Scientist: The target is a bacterial MPN domain-containing protein: MELTSIIEVIRIKQEIREEMVALEHATLRSPACARSIAAPFIADDDREVFLVIMLNTKNRVIGVHRAHVGSVNSSIVHPREVFKCAILNNASCLVVCHQHPSGDPTPSREDIEVTERLHEAGQLVGIPVLDHLILGADESYVSMKQRGYMG

The starting binder is a nanobody: EVQLLESGGGEVQPGGSLRLSCAASGFTFSSYEMSWYRQAPGKQREWVSVIDSKDITTYAESVKGRFTISRDNAKNTLYLQMSSLRAEDTAVYYCVREDNIYDGRQFINIQYWGQGTLVTVKP

Folding the sequences together gives this model.
């Protein structure tokens, strides 16, 4: 008998991080609320961060995941990186966010493509992506859903 | 009842300036995100700028650096200061209250529109 190594997923460890932001009581009802929740998790990192906010059926935040993206010049976020954490945490829906290093939240062509891809993946997986926020300087933001970039 | 009444439109020379106003009533003005939209003749409505309840502003690329959105919560009034006006800025300008809501598994956008005010930039 030839033995080979396999991976059995038995348990995924979650690291609980307590912040001074009132995350544990947050009901995420609007893009402005989502920006306020997202800002502390992105503003303290000198790298481009793609953030996934996981929600339950009552729009309460059940988790926040920092899904670090690839090189700055091609910030393409793959659905598997966004949805693996969402699936494991039984998220009902998501809001995703990332910042522009320039401080200008105007969507790029790449942002539009990522938004469409995550929207489609969310519909297929059964975990809708409600919105994608592009964060800029001075707490500015663009909601991709509000701007009509999500189906 | 939400009411939005725009004013301040008119004719202006290229490079000139205008200040649009929007008087709001029927809601707690300070609590809501407010936008300006415009519609040029024969074209689709186009977003121009937004200011949220925390006075955070964003602008369409075509107007950035030339237009300034602001609000006066004591007077329930939204403003758009327009400068360096160009012929392509000719449009009816609309004041809009934005209700953007995450409700269960969906995003709901409800917009309340004013009647608009015409801005004409002469050739």
């Amino acid at each position: 008998m030839e033995l080979t190594s396999i991976i059995e997923v038995i348990r995924i460890k979650q690291e609980i991080r307590e912040e001074m932001v009132a995350l544990e009581h947050a009901t995420l009802r609007s893009p402005a609320c989502a920006r306020s929740i997202a800002a502390p998790f992105i503003a303290d990192d000198d790298r481009e961060v793609f953030l996934v906010i996981m929600l339950n059926t009552k729009n309460r935040v059940i988790g926040v995941h920092r899904a670090h993206v690839g090189s700055v010049n091609s910030s393409i976020v793959h659905p598997r990186e966004v949805f693996k954490c969402a699936i494991l945490n039984n998220a009902s829906c998501l809001v995703v966010c990332h910042q522009h290093p320039s401080g200008d939240p105007t969507p790029s062509r790449e942002d539009i493509e990522v938004t469409e891809r995550l929207h489609e993946a969310g519909q297929l997986v059964g975990i809708p992506v409600l919105d994608h926020l592009i964060l800029g300087a001075d707490e500015s933001y663009v909601s991709m859903k509000q701007r009509g970039y999500m189906g | 009842e939400v009411q939005l009444l725009e004013s301040g439109g008119g004719e202006v020379q290229p490079g000139g300036s205008l200040r649009l106003s929007c008087a709001a009533s029927g809601f707690t003005f300070s609590s809501y995100e407010m936008s300006w939209y415009r519609q040029a003749p024969g074209k689709q409505r186009e977003w121009v700028s937004v200011i949220d309840s925390k006075d955070i502003t964003t602008y369409a690329e075509s107007v950035k650096g030339r237009f300034t959105i602001s609000r006066d919560n004591a007077k329930n009034t939204l403003y758009l200061q327009m400068s360096s006006l160009r012929a392509e800025d000719t449009a009816v300008y609309y004041c809009v209250r934005e209700d953007n809501i995450y409700d269960g598994r969906q995003f709901i956008n409800i917009q309340y529109w004013g009647q608009g005010t015409l801005v004409t930039v002469k050739p």

Where do they meet?

Colleague: Numbering runs sequentially along each chain, with no antibody scheme. The binder's CDR3 places Y102 against target L28 through P31, V95, L130 and D131, and F107 against target D131, K145 and Q146. Binder E33 and W47 meet target Q146 and R147 respectively, while binder I56 rests on target E139. All structures and outcomes here are computed, and no affinity is measured.

Scientist: What does N100V do in the binder's CDR3?

Colleague: It ranks far lower than the start. N100 lies against target P31 and Q146, but the mutant has no reliable pose to show what valine does there. We keep the starting sequence as the working design, the one each mutant is built on and compared with.

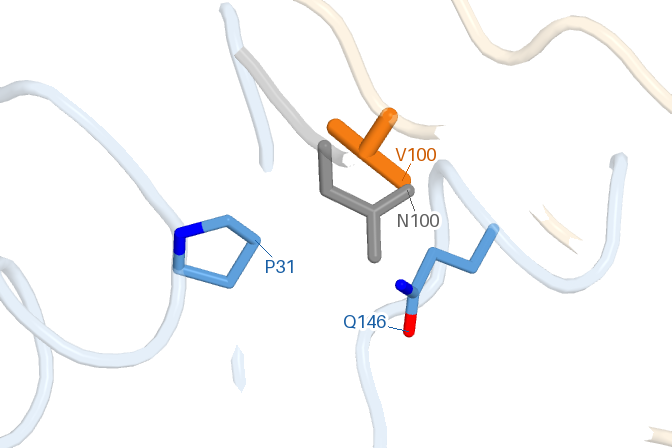
N100V beside target P31 and Q146, with the old side chain gray, the new one orange and target residues blue. Here and below, any dashes link polar atoms that lie close in one sampled model; some don't hold up in repeat predictions, and the text doesn't count them.

Scientist: And I56N with T58P in CDR2?

Colleague: Predicted binding is weaker. N56 trades isoleucine's packing on target E139 for a hydrogen bond to its backbone and contact with S140. Binder position 58 only grazes the target either way. Proline could strain the backbone, but the two effects can't be separated.

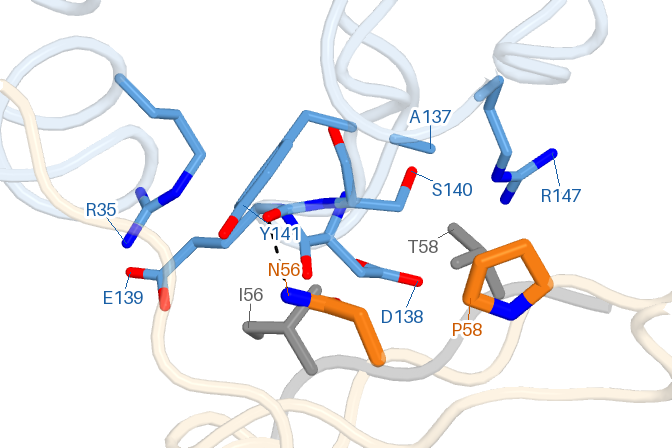
I56N and T58P near target E139, S140, Y141 and R147.

Scientist: What about I56R alone?

Colleague: That ranks lower. Arginine might seem a match for the acidic target E139 that I56 touches, but no dependable pose emerges. A nearby opposite charge is apparently not enough.

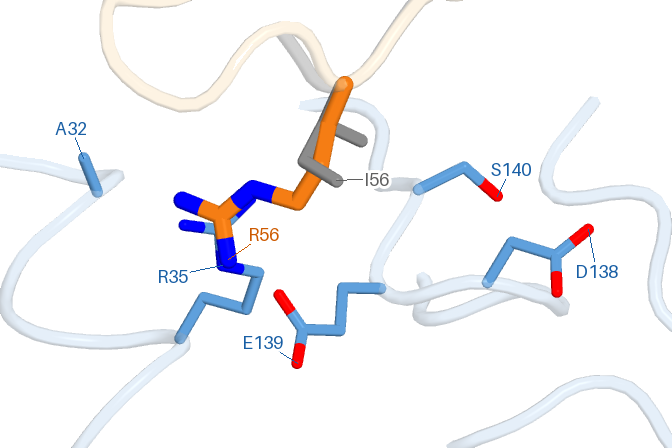
I56R laid onto the earlier design's pose, near target D138, E139 and S140.

Scientist: How does R105D fare in CDR3?

Colleague: It ranks higher and becomes the working design. R105 hydrogen-bonds to target S92 and the backbones of S92 and G126, and leans on P128. Aspartate keeps only the P128 contact, so the contacts don't explain the gain.

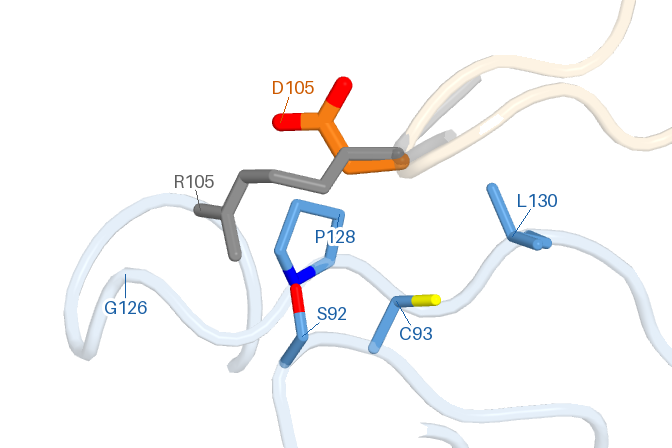
R105D near target S92, G126 and P128.

Scientist: What if N100V, I101F and D105R come together?

Colleague: Predicted binding is stronger, and all three carry forward. V100 touches target P31 and Q146, whereas N100 in the preceding design touches only P31. The restored R105 lies along target C93 and P128 and bonds to the G126 backbone. Binder Y37 and E98 gain hydrogen bonds to target R147 and Q146 respectively, and binder K54 gains a salt bridge to target E139.

This sequence differs from the lone N100V mutant only by I101F, so phenylalanine makes the difference in that background. Yet it merely brushes target R29 and S30, which suggests an indirect effect, perhaps on loop shape.

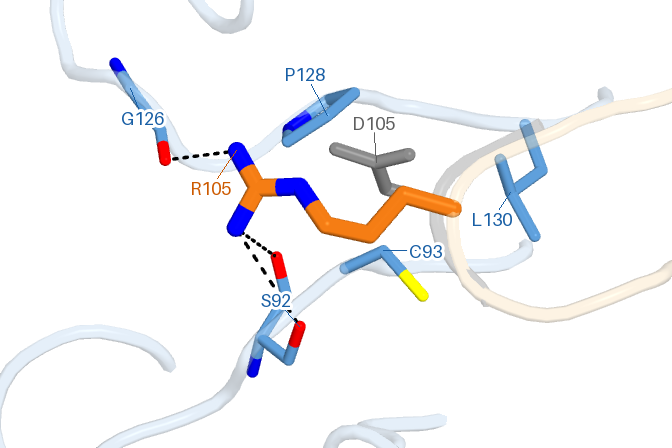
D105R near target C93, G126 and P128.

Scientist: What happens with I56H and Q106W?

Colleague: The mutant ranks far lower. H56 keeps isoleucine's contacts with target E139 and S140 and adds packing and a backbone hydrogen bond at D138. W106, like the glutamine, hardly reaches target L130. Elsewhere, binder Y37 and E98 lose their hydrogen bonds to target R147 and Q146, which may outweigh the local gains.

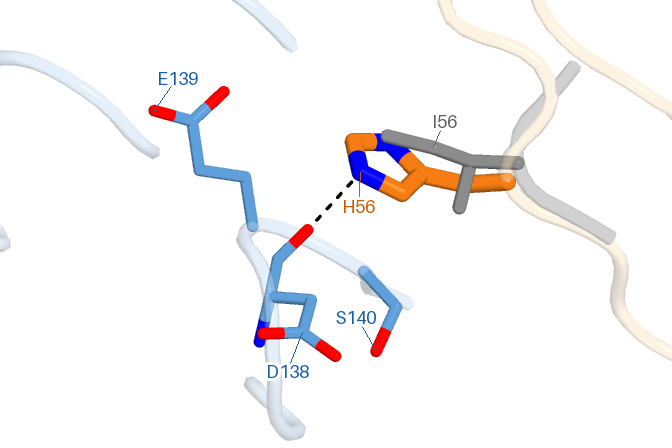
I56H beside target D138, E139 and S140.

Scientist: And V100H with R105T?

Colleague: Predicted binding is much weaker, with no trustworthy pose. Histidine may fit poorly where valine meets target P31 and Q146, and threonine lacks arginine's reach along target C93 and P128. Either could be responsible.

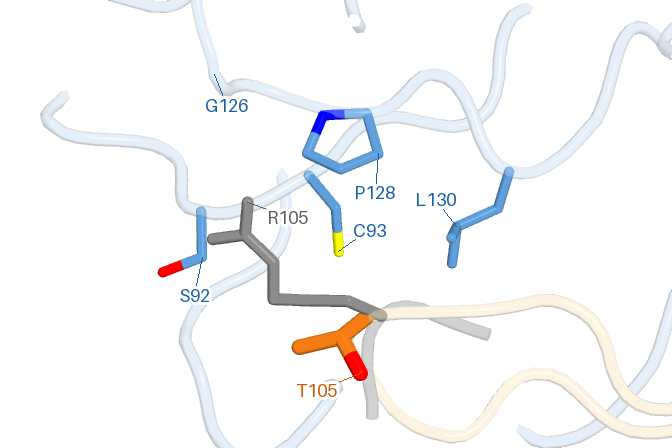
R105T near target C93, G126 and P128.

Scientist: How about E98Q and F101E in CDR3?

Colleague: Together they rank far lower. Q98 still hydrogen-bonds to target Q146, but a neutral amide can't keep glutamate's salt bridge to R147. E101 stays at the margin of target R29 and S30. Binder Y37 also loses its bond to target R147, and binder F107 leaves target D131, though some packing appears elsewhere. The lost charge and the lost ring are both plausible causes.

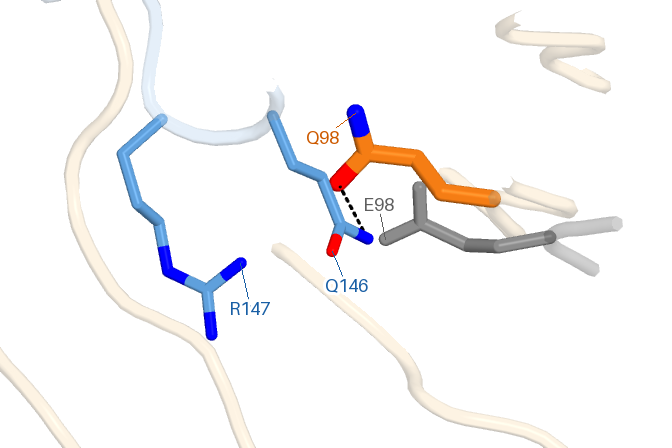
E98Q beside target Q146 and R147.

Scientist: What do I56H, Y102L and G104Y do?

Colleague: They leave predicted binding much weaker and the pose uncertain. Leucine lacks the ring and hydroxyl with which Y102 covers the patch around target P31 and bonds to D131. G104 bonds through its backbone to target N59, and a bulky replacement might distort that turn. No single change can be blamed.

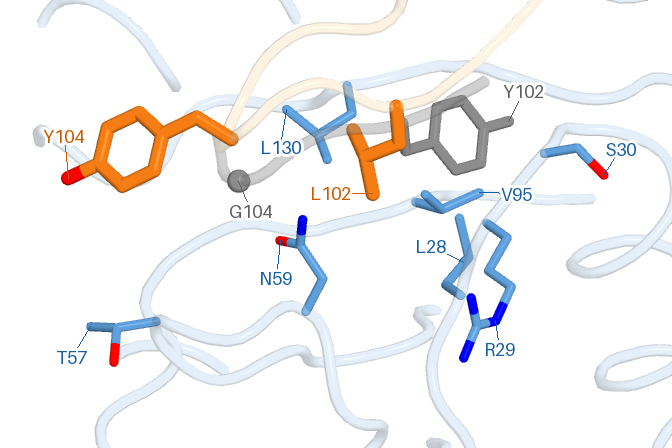
Y102L and G104Y near target L28, R29, N59 and L130.

Scientist: What about I56N by itself?

Colleague: It ranks lower. Asparagine keeps contact with target S140 and bonds to the D138 backbone, but gives up packing on E139. Binder E98 also loses its salt bridge to target R147. Given the arginine and histidine mutants too, I infer that nonpolar packing suits this position despite its acidic neighbours.

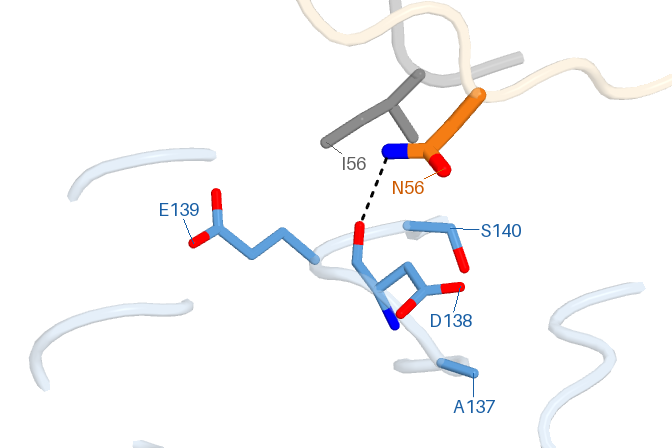
I56N beside target D138, E139 and S140.

Scientist: And S35E in CDR1?

Colleague: Predicted binding is far weaker. Serine only just reaches target R147, and the mutant has no convincing pose. There may be too little room for glutamate, however attractive its charge.

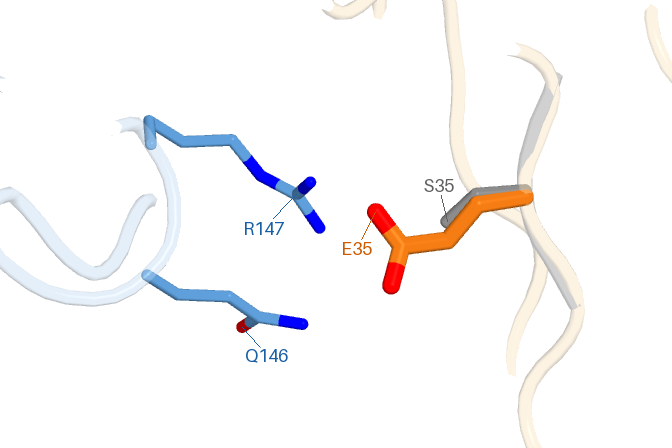
S35E laid onto the earlier design's pose, near target Q146 and R147.

Scientist: What does E33D do in the same loop?

Colleague: This mutant ranks lower. In the working design, E33 hydrogen-bonds to target Q146 and forms a salt bridge with R147, whereas D33 holds no lasting contact. Aspartate has the same charge but is one carbon shorter, so reach seems to matter.

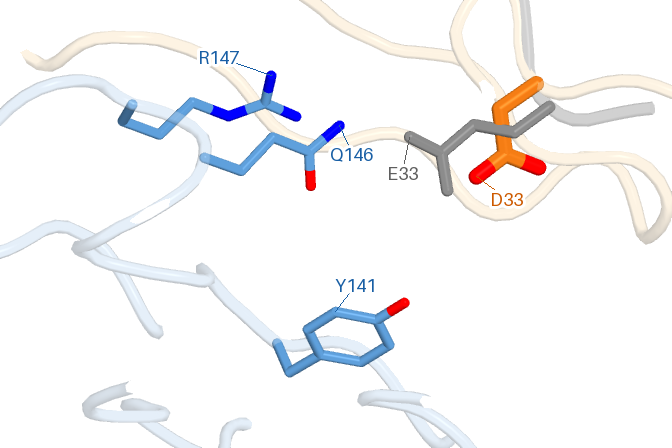
E33D near target Q146 and R147.

Scientist: How do F29I and T57I fare?

Colleague: They rank higher, and both join the working design. Neither position, in CDR1 and CDR2 respectively, touches the target consistently before or after, and binder K54 loses its salt bridge to target E139. The contacts don't account for this gain.

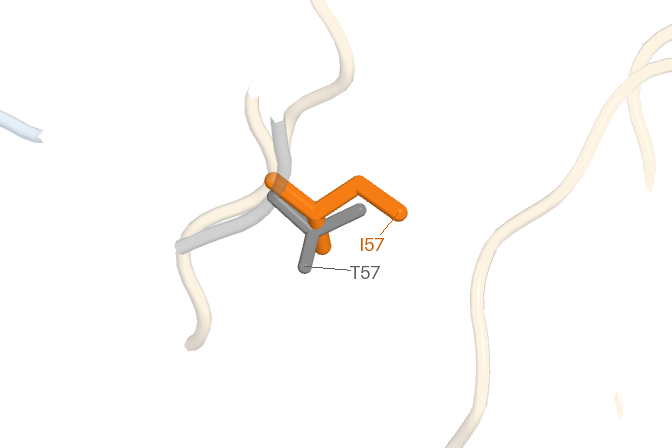
T57I, with no target residue close enough to be drawn.

Scientist: What about S35R with Y102R?

Colleague: Predicted binding is much weaker, and no reliable pose forms. Arginine may crowd the spot where serine skims target R147. At binder position 102, it puts a charge where tyrosine meets the nonpolar target L28, V95 and L130, which could also cost.

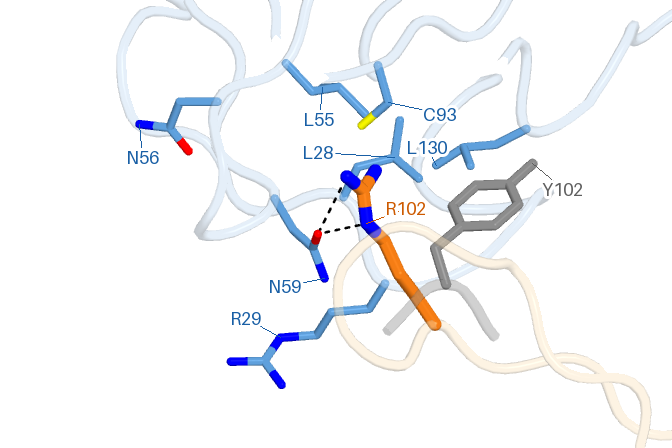
Y102R near target L28, R29 and L130.

Scientist: And F101G with R105G?

Colleague: The pair ranks lower. Binder position 101 remains peripheral, while G105 gives up arginine's contacts with target C93, P128 and G126. The backbone bond to target N59 shifts from binder G104 to Y102 and G105. Two more glycines may loosen the loop as well as remove packing.

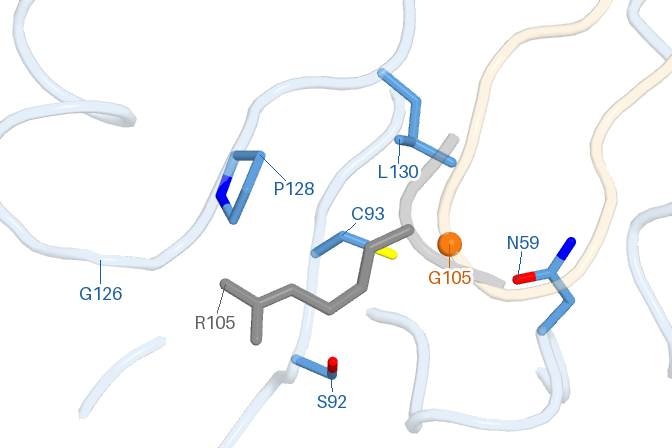
R105G near target N59, C93, G126 and P128.

Scientist: What happens with S31D and V100N?

Colleague: That mutant ranks far lower. Binder position 31 makes no stable contact either way. N100 keeps target P31 but loses valine's contact with Q146. Binder E61 and K64 lose target T106, and binder R105 loses target C93. New contacts, including a salt bridge from binder D52 to target R35, apparently don't compensate, and neither change is isolated.

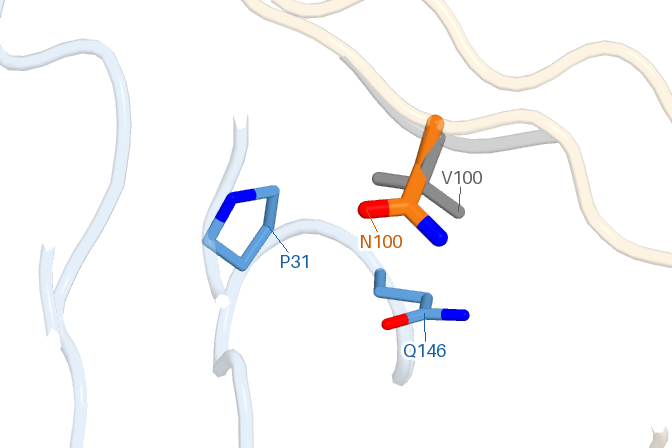
V100N beside target P31 and Q146.

Scientist: And S31D with N109Y?

Colleague: Predicted binding is far weaker. Binder S31 has no regular partner, N109 only grazes target Q146, and the mutant's pose is unresolved, so contacts explain little. Both mutants carrying S31D fall sharply, which makes it a suspect without proving it.

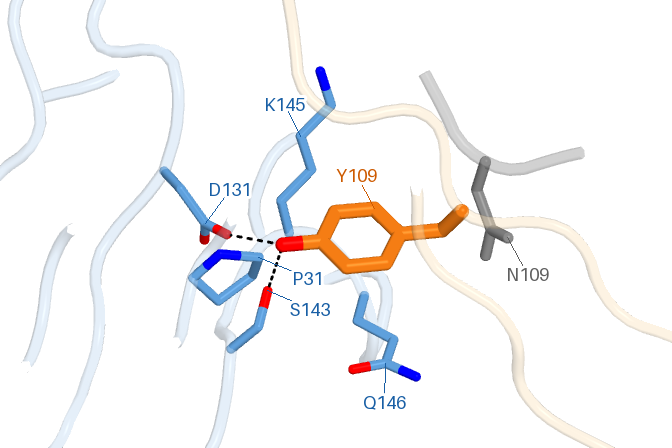
N109Y near target K145 and Q146.

Scientist: How about Y102L, R105M and N109Q?

Colleague: The combination ranks lower. L102 keeps target L28, R29 and L130, including the backbone bond to R29, but loses S30, P31, V95 and D131. M105 lies against target T57, S92, C93 and P128 without arginine's bond to G126. Q109 bonds to the target Q146 backbone, while binder E98 loses its own bond to Q146. The added contacts may fall short of replacing tyrosine's broad fit.

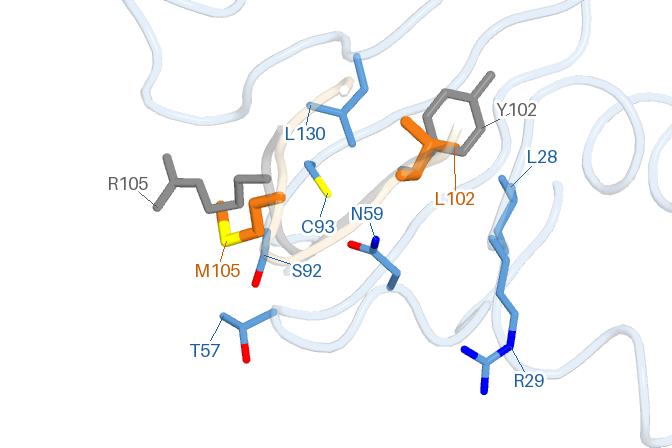
Y102L and R105M near target L28, R29, S92, C93 and L130.

Scientist: Which design ranks highest overall?

Colleague: The one carrying F29I, T57I, N100V and I101F, which ranks far higher than the start and has a confidently predicted interface: EVQLLESGGGEVQPGGSLRLSCAASGFTISSYEMSWYRQAPGKQREWVSVIDSKDIITYAESVKGRFTISRDNAKNTLYLQMSSLRAEDTAVYYCVREDVFYDGRQFINIQYWGQGTLVTVKP

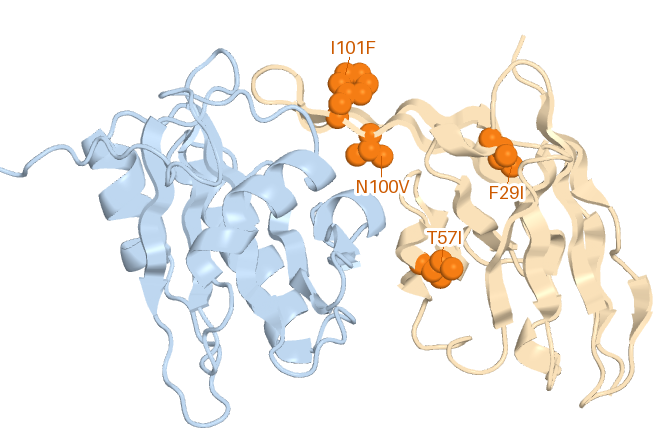
The whole final complex, with the target pale blue, the binder pale orange and side chains that differ from the start as orange spheres.

Scientist: So what does this target want from a binder?

Colleague: The predictions favor tyrosine at binder position 102, covering the patch around target P31, V95 and L130 and bonding to D131 and the R29 backbone. Around it, they favor V100 paired with an aromatic F101, and the best design retains G104 by target N59 and F107 against target K145 and Q146. Binder R105 supplies packing along target C93 and P128, though aspartate ranks higher in the starting background.

At target Q146 and R147, they favor glutamate's reach at binder position 33 and probably its charge at 98, with W47 lying against the arginine. Binder position 56 does best as a nonpolar isoleucine and 35 as a small serine. Binder I29 and I57 help as a pair, for no clear reason.

The predictions argue against polar replacements at binder position 56, long charged side chains at 35, a shorter acid at 33 and V100 without F101. Replacing Y102 or adding S31D also looks unfavorable, though that evidence comes only from combined changes.